User: A proline in one of the target's loops has several binder side chains gathered around it. The target is a response regulator from Sphingomonas, possibly just one domain of it, and the design is a 64-residue minibinder.

Target: MRNGYGNTILVVDDEERIRSIIGEHLDECGFKTVLACNGDDALLLVKKCPEIDLIITDVKMPGILNGFDFIESALASRPTLRTIIMSGFTDEAETRRHVAQRFLIKPFTMSYLENEVYGLLEIDS

Starting design: MRGDYKKYFKSRKDYNDLALGIESNPEYEEAVDKMTDEEFDEFMRLLVNGDPKFVEILKKAAKR

Co-folded model of the target and the binder:
């Protein structure tokens, strides 16, 4: 239940309900979570918060940066970040799936997301 | 929303989280409503097990 201790995860999604569900689940796992509703604010958080270890972002977001652009900019700044992109099945994002270490197609269970996070952070569960 | 989602999940929380995702995206809801019972059963089994092949079923149904 508390396998996430010592790790901080940034969750980026413009849909407040989805952002809250993911954040609450990861909090229950023991992670610290940081939330953003767009890529521009998320990039500022990456720059301001060196403790962020892993990013989970939606592809489609309002503002200048989509999820792919945000990930590329974040990695340019901090190449050691772990990265997960969430995509809708109609978003036609598959050609750029390589931008992130994990590419998850919605919908998915919180248990599935949790296992992908553990795998990237090399947490035995 | 289609069918008896509950039988595929270990917890009410996992079921509620998935149902919320579908409700927030009408394209998913419409595609799911177009599935045969056999397709829906396979879609749900793949989804719960984290098998991305569920996307193929969604796309096929969405084209109807």
């Amino acid at each position: 239940m508390r396998n996430g201790y010592g790790n901080t995860i940034l969750v980026v999604d413009d849909e407040e309900r989805i952002r809250s569900i993911i954040g609450e689940h990861l909090d229950e796992c023991g992670f610290k979570t940081v939330l953003a509703c767009n890529g521009d604010d998320a990039l500022l958080l990456v720059k301001k918060c060196p403790e962020i270890d892993l990013i989970i972002t939606d592809v489609k977001m309002p503002g200048i940066l989509n999820g792919f652009d945000f990930i590329e900019s974040a990695l340019a700044s901090r190449p050691t970040l772990r990265t997960i992109i969430m995509s809708g099945f109609t978003d036609e994002a598959e050609t750029r799936r390589h931008v992130a270490q994990r590419f998850l197609i919605k919908p998915f269970t919180m248990s599935y997301l949790e296992n992908e996070v553990y795998g990237l952070l090399e947490i035995d569960s | 929303m289609r069918g008896d989602y509950k039988k595929y999940f270990k917890s009410r929380k996992d079921y509620n989280d998935l149902a919320l995702g579908i409700e927030s995206n009408p394209e998913y809801e419409e595609a799911v409503d177009k599935m045969t019972d056999e397709e829906f059963d396979e879609f749900m089994r793949l989804l719960v097990n984290g098998d991305p092949k569920f996307v193929e079923i969604l796309k096929k149904a969405a084209k109807r």

What surrounds that proline?

Model: It is the target's P107, met by binder L18, Y28, L47 and F54. Nearby, binder helices 2 and 4 rest on target F89, while helix 1 lies against target R17, I21 and M110. The structures here are computed, not measured, and every change in binding reflects how a structure prediction model rates the variant's interface. Each variant is built on the best design so far and compared with it.

User: Binder D14 hydrogen-bonds to target S111, while Y28 packs on target F89, K106 and P107 and bonds to the backbone of F89 and K106. What does D14T+Y28H do?

Model: The variant ranks worse and is dropped. It has no reliable pose, so new contacts cannot be read. The smaller, polar histidine may cover the patch poorly, but either mutation could be responsible.

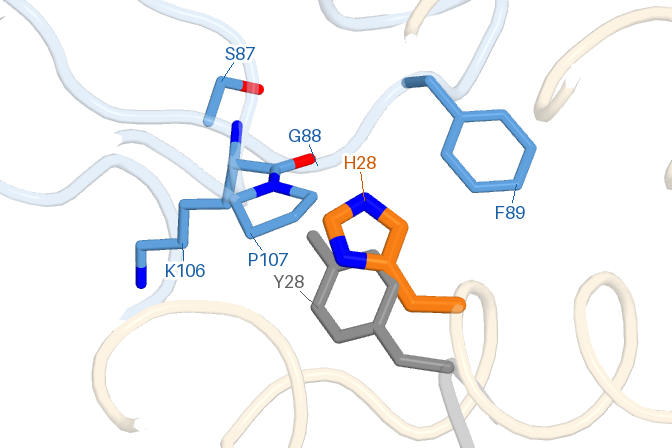
Y28H beside target F89, K106 and P107, with the old side chain gray, the new one orange and the target's residues blue. These views use one predicted model apiece and draw its polar contacts as dashes; some don't hold up in repeat predictions, and the text doesn't count them.

User: What about E23Y+G50E? Binder E23 has no lasting contact, and G50 only grazes target Y112.

Model: This is a poorer predicted binder, again without a dependable pose. Replacing glycine could strain its loop, though the pair leaves the cause open.

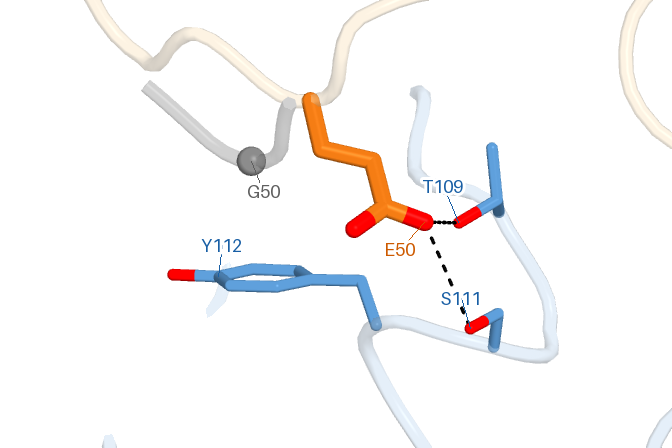
G50E with target T109, S111 and Y112.

User: Binder S24 brushes target E15 and I18. How does S24P fare?

Model: It ranks about the same, so serine stays. The proline skims target E15 and R17, and binder Y28 stops packing on target F89. This edge position seems to tolerate a rigid residue.

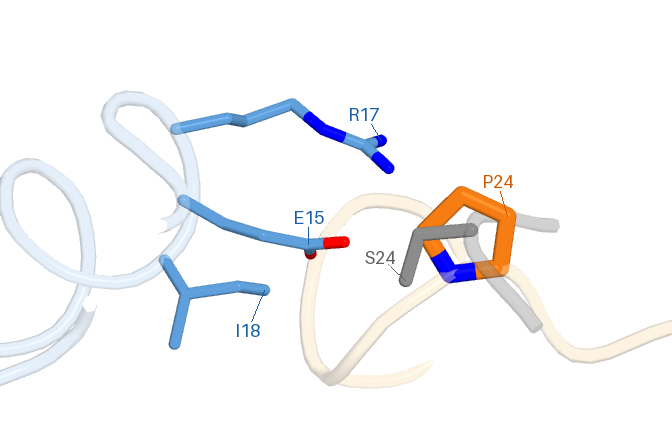
S24P near target E15, R17 and I18.

User: And F54Q, where the binder's ring lies against target P107?

Model: The predicted effect is neutral, and the mutation is not kept. Glutamine hydrogen-bonds to the backbone of P107, while binder E27 and L47 gain packing on target F89 and F108, respectively. These gains may offset the lost ring.

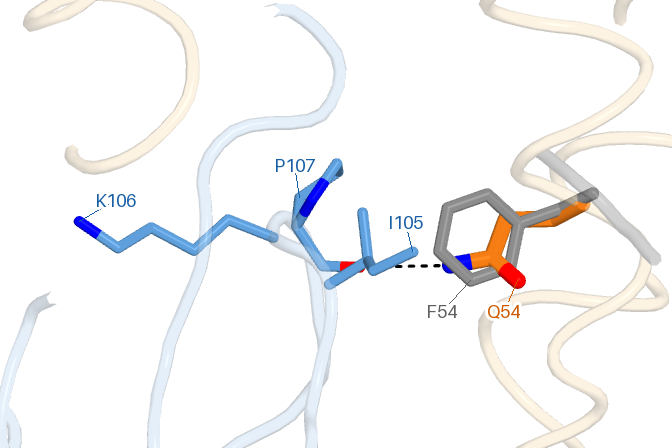
F54Q with target I105, K106 and P107.

User: Y28W enlarges the binder ring that sits on target F89, K106 and P107. What happens?

Model: The ranking hardly moves, so the starting design stands. Tryptophan packs on F89 and K106 but gives up P107 and the backbone hydrogen bonds, and binder D14 gains a bond to the target's S111 backbone. Tyrosine's bonds appear dispensable.

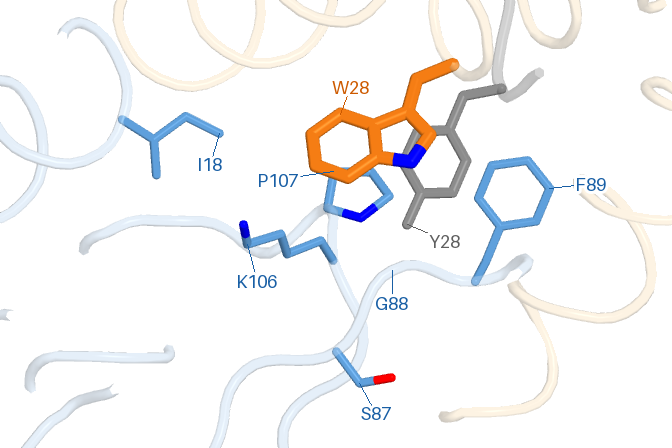
Y28W among target residues including F89, K106 and P107.

User: Binder D17 leans on target I21 and M110. What comes of D17S?

Model: The calculation has no real preference, and aspartate remains. Serine keeps both partners. Binder D14, L20 and I22 gain packing as E27 leaves target T90, perhaps an even trade.

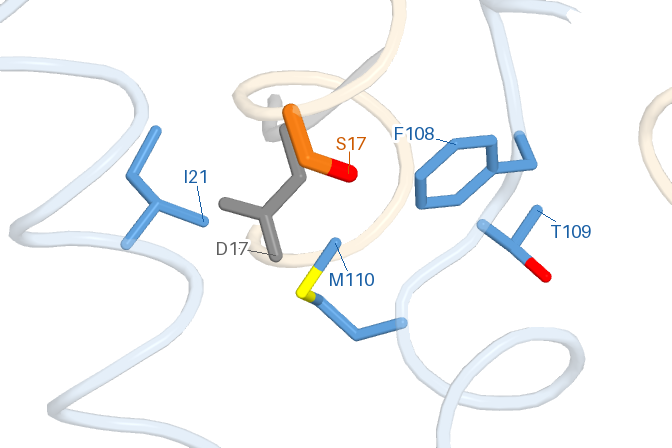
D17S with target I21, F108, T109 and M110.

User: What of S24N, at the binder serine that just reaches target E15 and I18?

Model: It is expected to bind about as well and is not adopted. Asparagine only brushes target R17, probably too lightly to matter, although binder I22 gains contact with target P107.

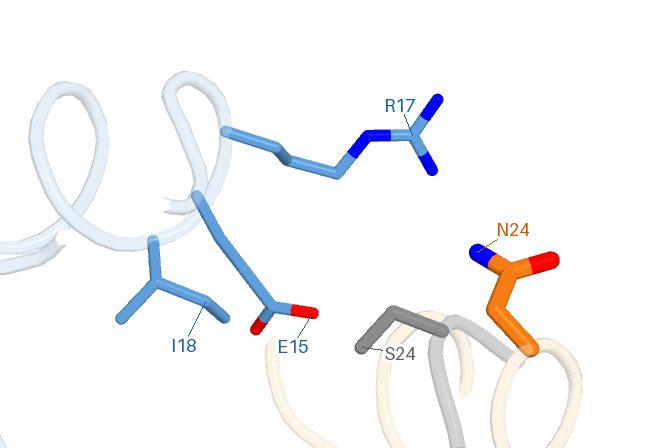
S24N near target E15, R17 and I18.

User: Y28M replaces the binder tyrosine that packs on target F89, K106 and P107 and bonds to the backbone there. How does it rank?

Model: Far better, and it becomes the best design so far. Methionine keeps that packing without the hydrogen bonds. Binder L18 now reaches target F108, binder I22 meets P107, and binder K13 bonds to target H25. A flexible, nonpolar chain probably fits this spot better than a rigid ring, letting helix 1 settle in.

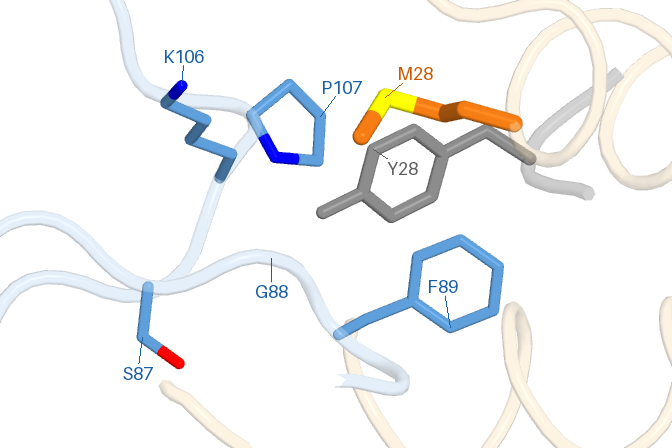
Y28M beside target F89, K106 and P107.

User: Binder S24 now grazes target E15, R17 and I18, and L47 rests on target P107. What does S24D+L47M give?

Model: The pair is disfavored by the calculation. Aspartate forms a salt bridge with target R17, methionine holds P107, and binder F54 gains target I105 and K106. However, binder L18, I22 and M28 lose target F108, P107 and K106, respectively. That central packing may be worth more than a salt bridge at the rim.

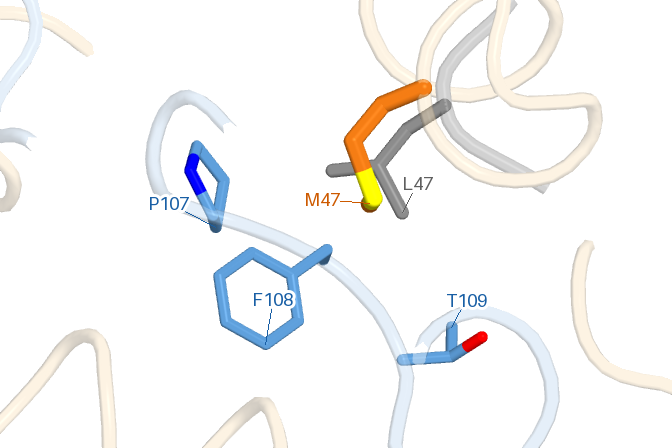
L47M with target P107, F108 and T109.

User: Consider M28Q+L58N. Both binder residues touch target F89, and M28 also covers K106 and P107.

Model: This is expected to be a much weaker binder, and no convincing pose emerges. Polar amides likely make poor partners for the phenylalanine ring, though their separate costs are unknown.

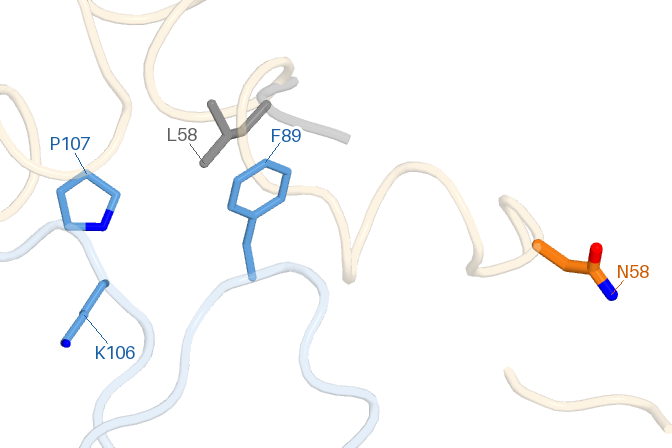
L58N near target F89, K106 and P107, with the variant laid onto the earlier design's pose.

User: Binder D14 bonds to both the side chain and the backbone of target S111. What about D14K?

Model: The predicted effect is strongly negative, and the pose becomes uncertain. Lysine cannot accept those bonds, and its length or positive charge may be a further problem here.

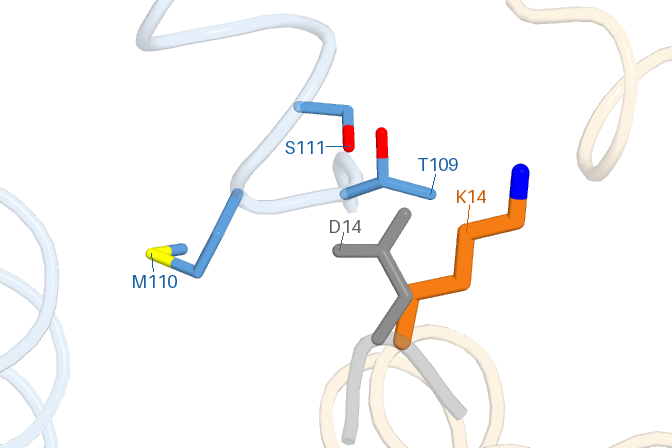
D14K with target T109, M110 and S111.

User: How does L20H+F54L do? Binder L20 lightly touches target R17 and I21, and F54 packs on target P107.

Model: It ranks far worse. Histidine packs against R17 and bonds to it, but leucine scarcely reaches P107. Despite some gains elsewhere, binder L18 and I22 lose target F108 and P107. Looser packing around the proline is a plausible cause, with neither mutation isolated.

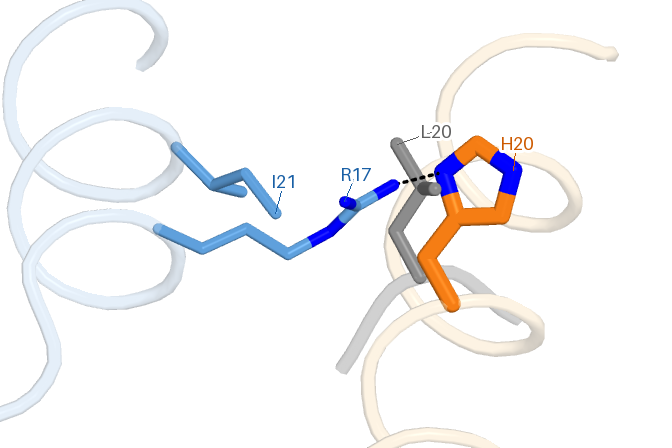
L20H beside target R17 and I21.

User: Binder D17 still contacts target I21 and M110. What does D17S do with M28 in place?

Model: Here it makes a poorer predicted binder. Serine keeps M110 but loses target I21, while binder D14 gains target T109. The shorter side chain apparently no longer spans both partners, so a mutation that is neutral in one background can be costly in another.

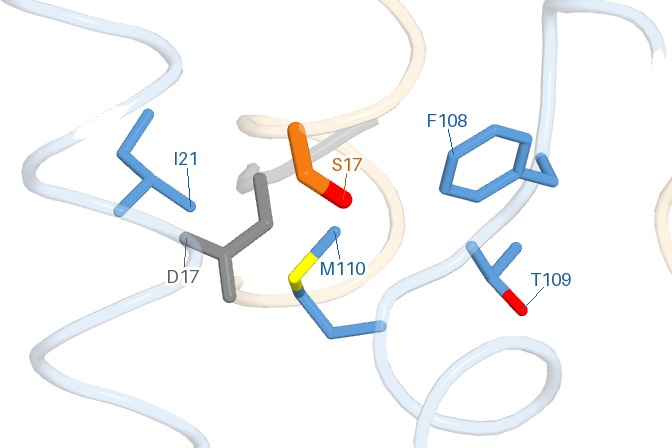
D17S near target I21, F108, T109 and M110.

User: And F9H+F43W? Binder F9 skims target T109, and F43 skims target P107.

Model: The calculation strongly disfavors it and finds no trustworthy pose. Such light contacts do not explain the drop; these rings may support the binder's own fold.

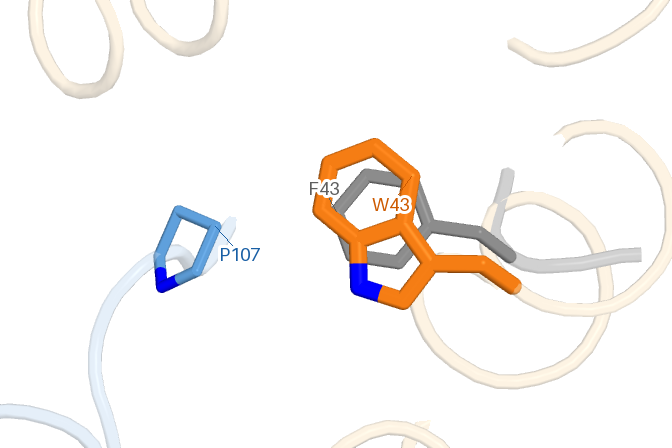
F43W with target P107.

User: Binder G21 makes only glancing contact with target I18 and I21. What is the effect of G21I?

Model: It is a better predicted binder and takes over as the best design so far. The isoleucine packs on target I18 and P107, and binder L20 and S24 gain packing too. It probably fills a nonpolar gap left by glycine, outweighing the lost hydrogen bonds of binder K13 and D14 and the contact between binder L18 and target F108.

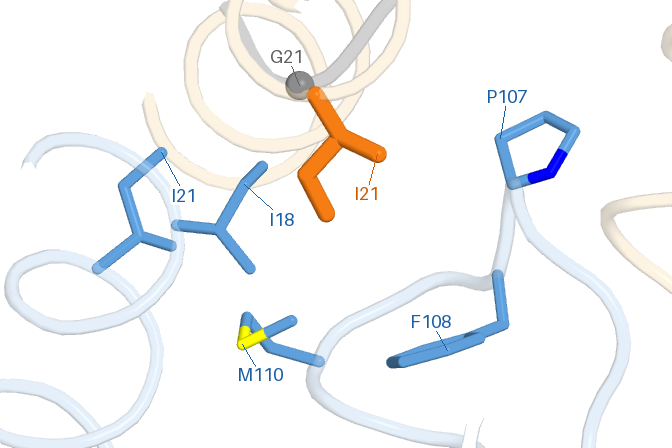
G21I among target I18, I21, P107, F108 and M110.

User: E23D shortens a binder side chain that brushes target R17. What follows?

Model: The ranking is essentially unchanged, so glutamate stays. Aspartate has no consistent contact, suggesting this position contributes little. Binder I21 trades target I18 for target I21 and K106, and binder L18 regains target F108.

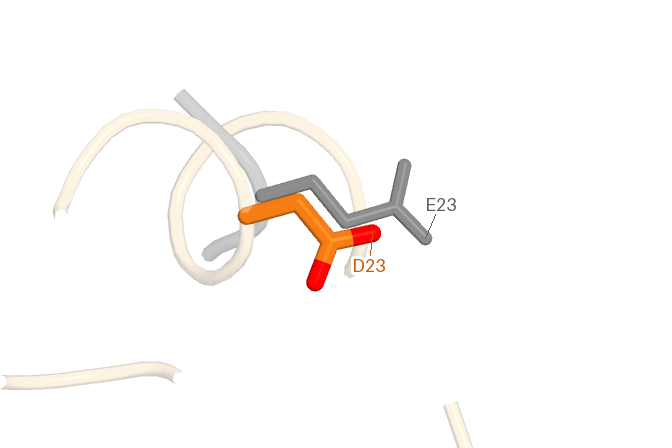
E23D, with no target residue close enough to be drawn.

User: Binder D14 now lacks a steady partner, and I22 packs on target P107. How does D14A+I22V turn out?

Model: The predicted effect is positive, and both mutations are carried forward. Alanine makes no lasting contact, and valine keeps P107. Binder L18 gains target F108, binder L20 gains target I18, and binder I21 shifts from target I18 to target I21. Smaller side chains may seat helix 1 better, but neither mutation can be credited alone.

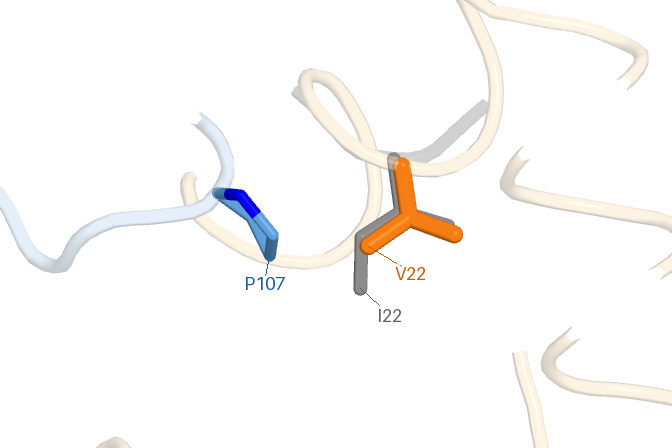
I22V beside target P107.

User: Binder E27 packs on target F89 and bonds to T90, while F43 grazes target P107. What about E27K+F43H?

Model: That gives a far poorer predicted binder. Lysine loses the bond and only skims F89 and T90, histidine has no stable contact, and binder L47 loses target F108. Charge reversal could be responsible, as could a polar ring disturbing the binder's core.

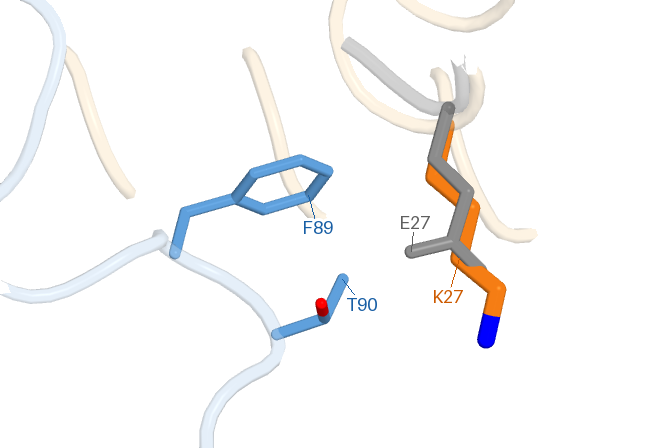
E27K with target F89 and T90.

User: Which design comes out best overall, and what does this target want?

Model: The best carries D14A+G21I+I22V+Y28M. It ranks far better than the start, with a confidently predicted interface.

Final design: MRGDYKKYFKSRKAYNDLALIVESNPEMEEAVDKMTDEEFDEFMRLLVNGDPKFVEILKKAAKR

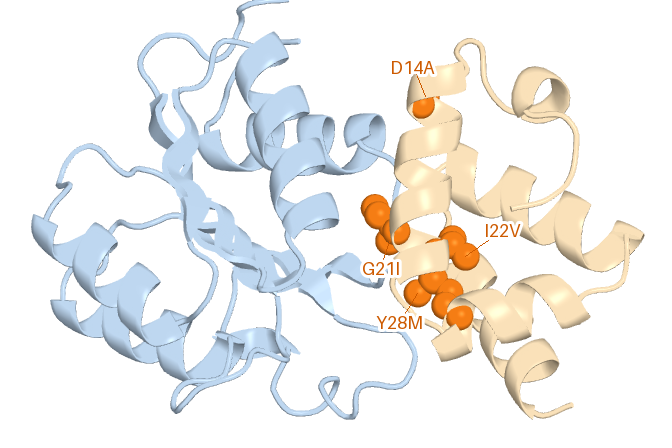
The whole final complex, with the target pale blue, the binder pale orange and side chains that differ from the start as orange spheres.

The predictions favor nonpolar packing around target P107, supplied by binder L18, I21, V22, M28, L47 and F54. The clearest preferences are flexible methionine at binder position 28, bridging target F89, K106 and P107, and isoleucine in place of glycine at 21. Binder L58, K59 and A62 cover F89, V55 meets target I105, and L20 lies along target R17, I18 and I21. The calculation also favors keeping binder D17 against target I21 and M110, and possibly E27 for its bond to target T90.

Binder positions 23 and 24 accept some substitutions without predicted gain, and 54 tolerates glutamine in the starting background. Lysine at binder position 14 is best avoided. Paired mutations also argue, less certainly, against polar replacements at binder 28 and 58, changes to binder F43, and new bonds to target R17 that come at the expense of packing around the proline.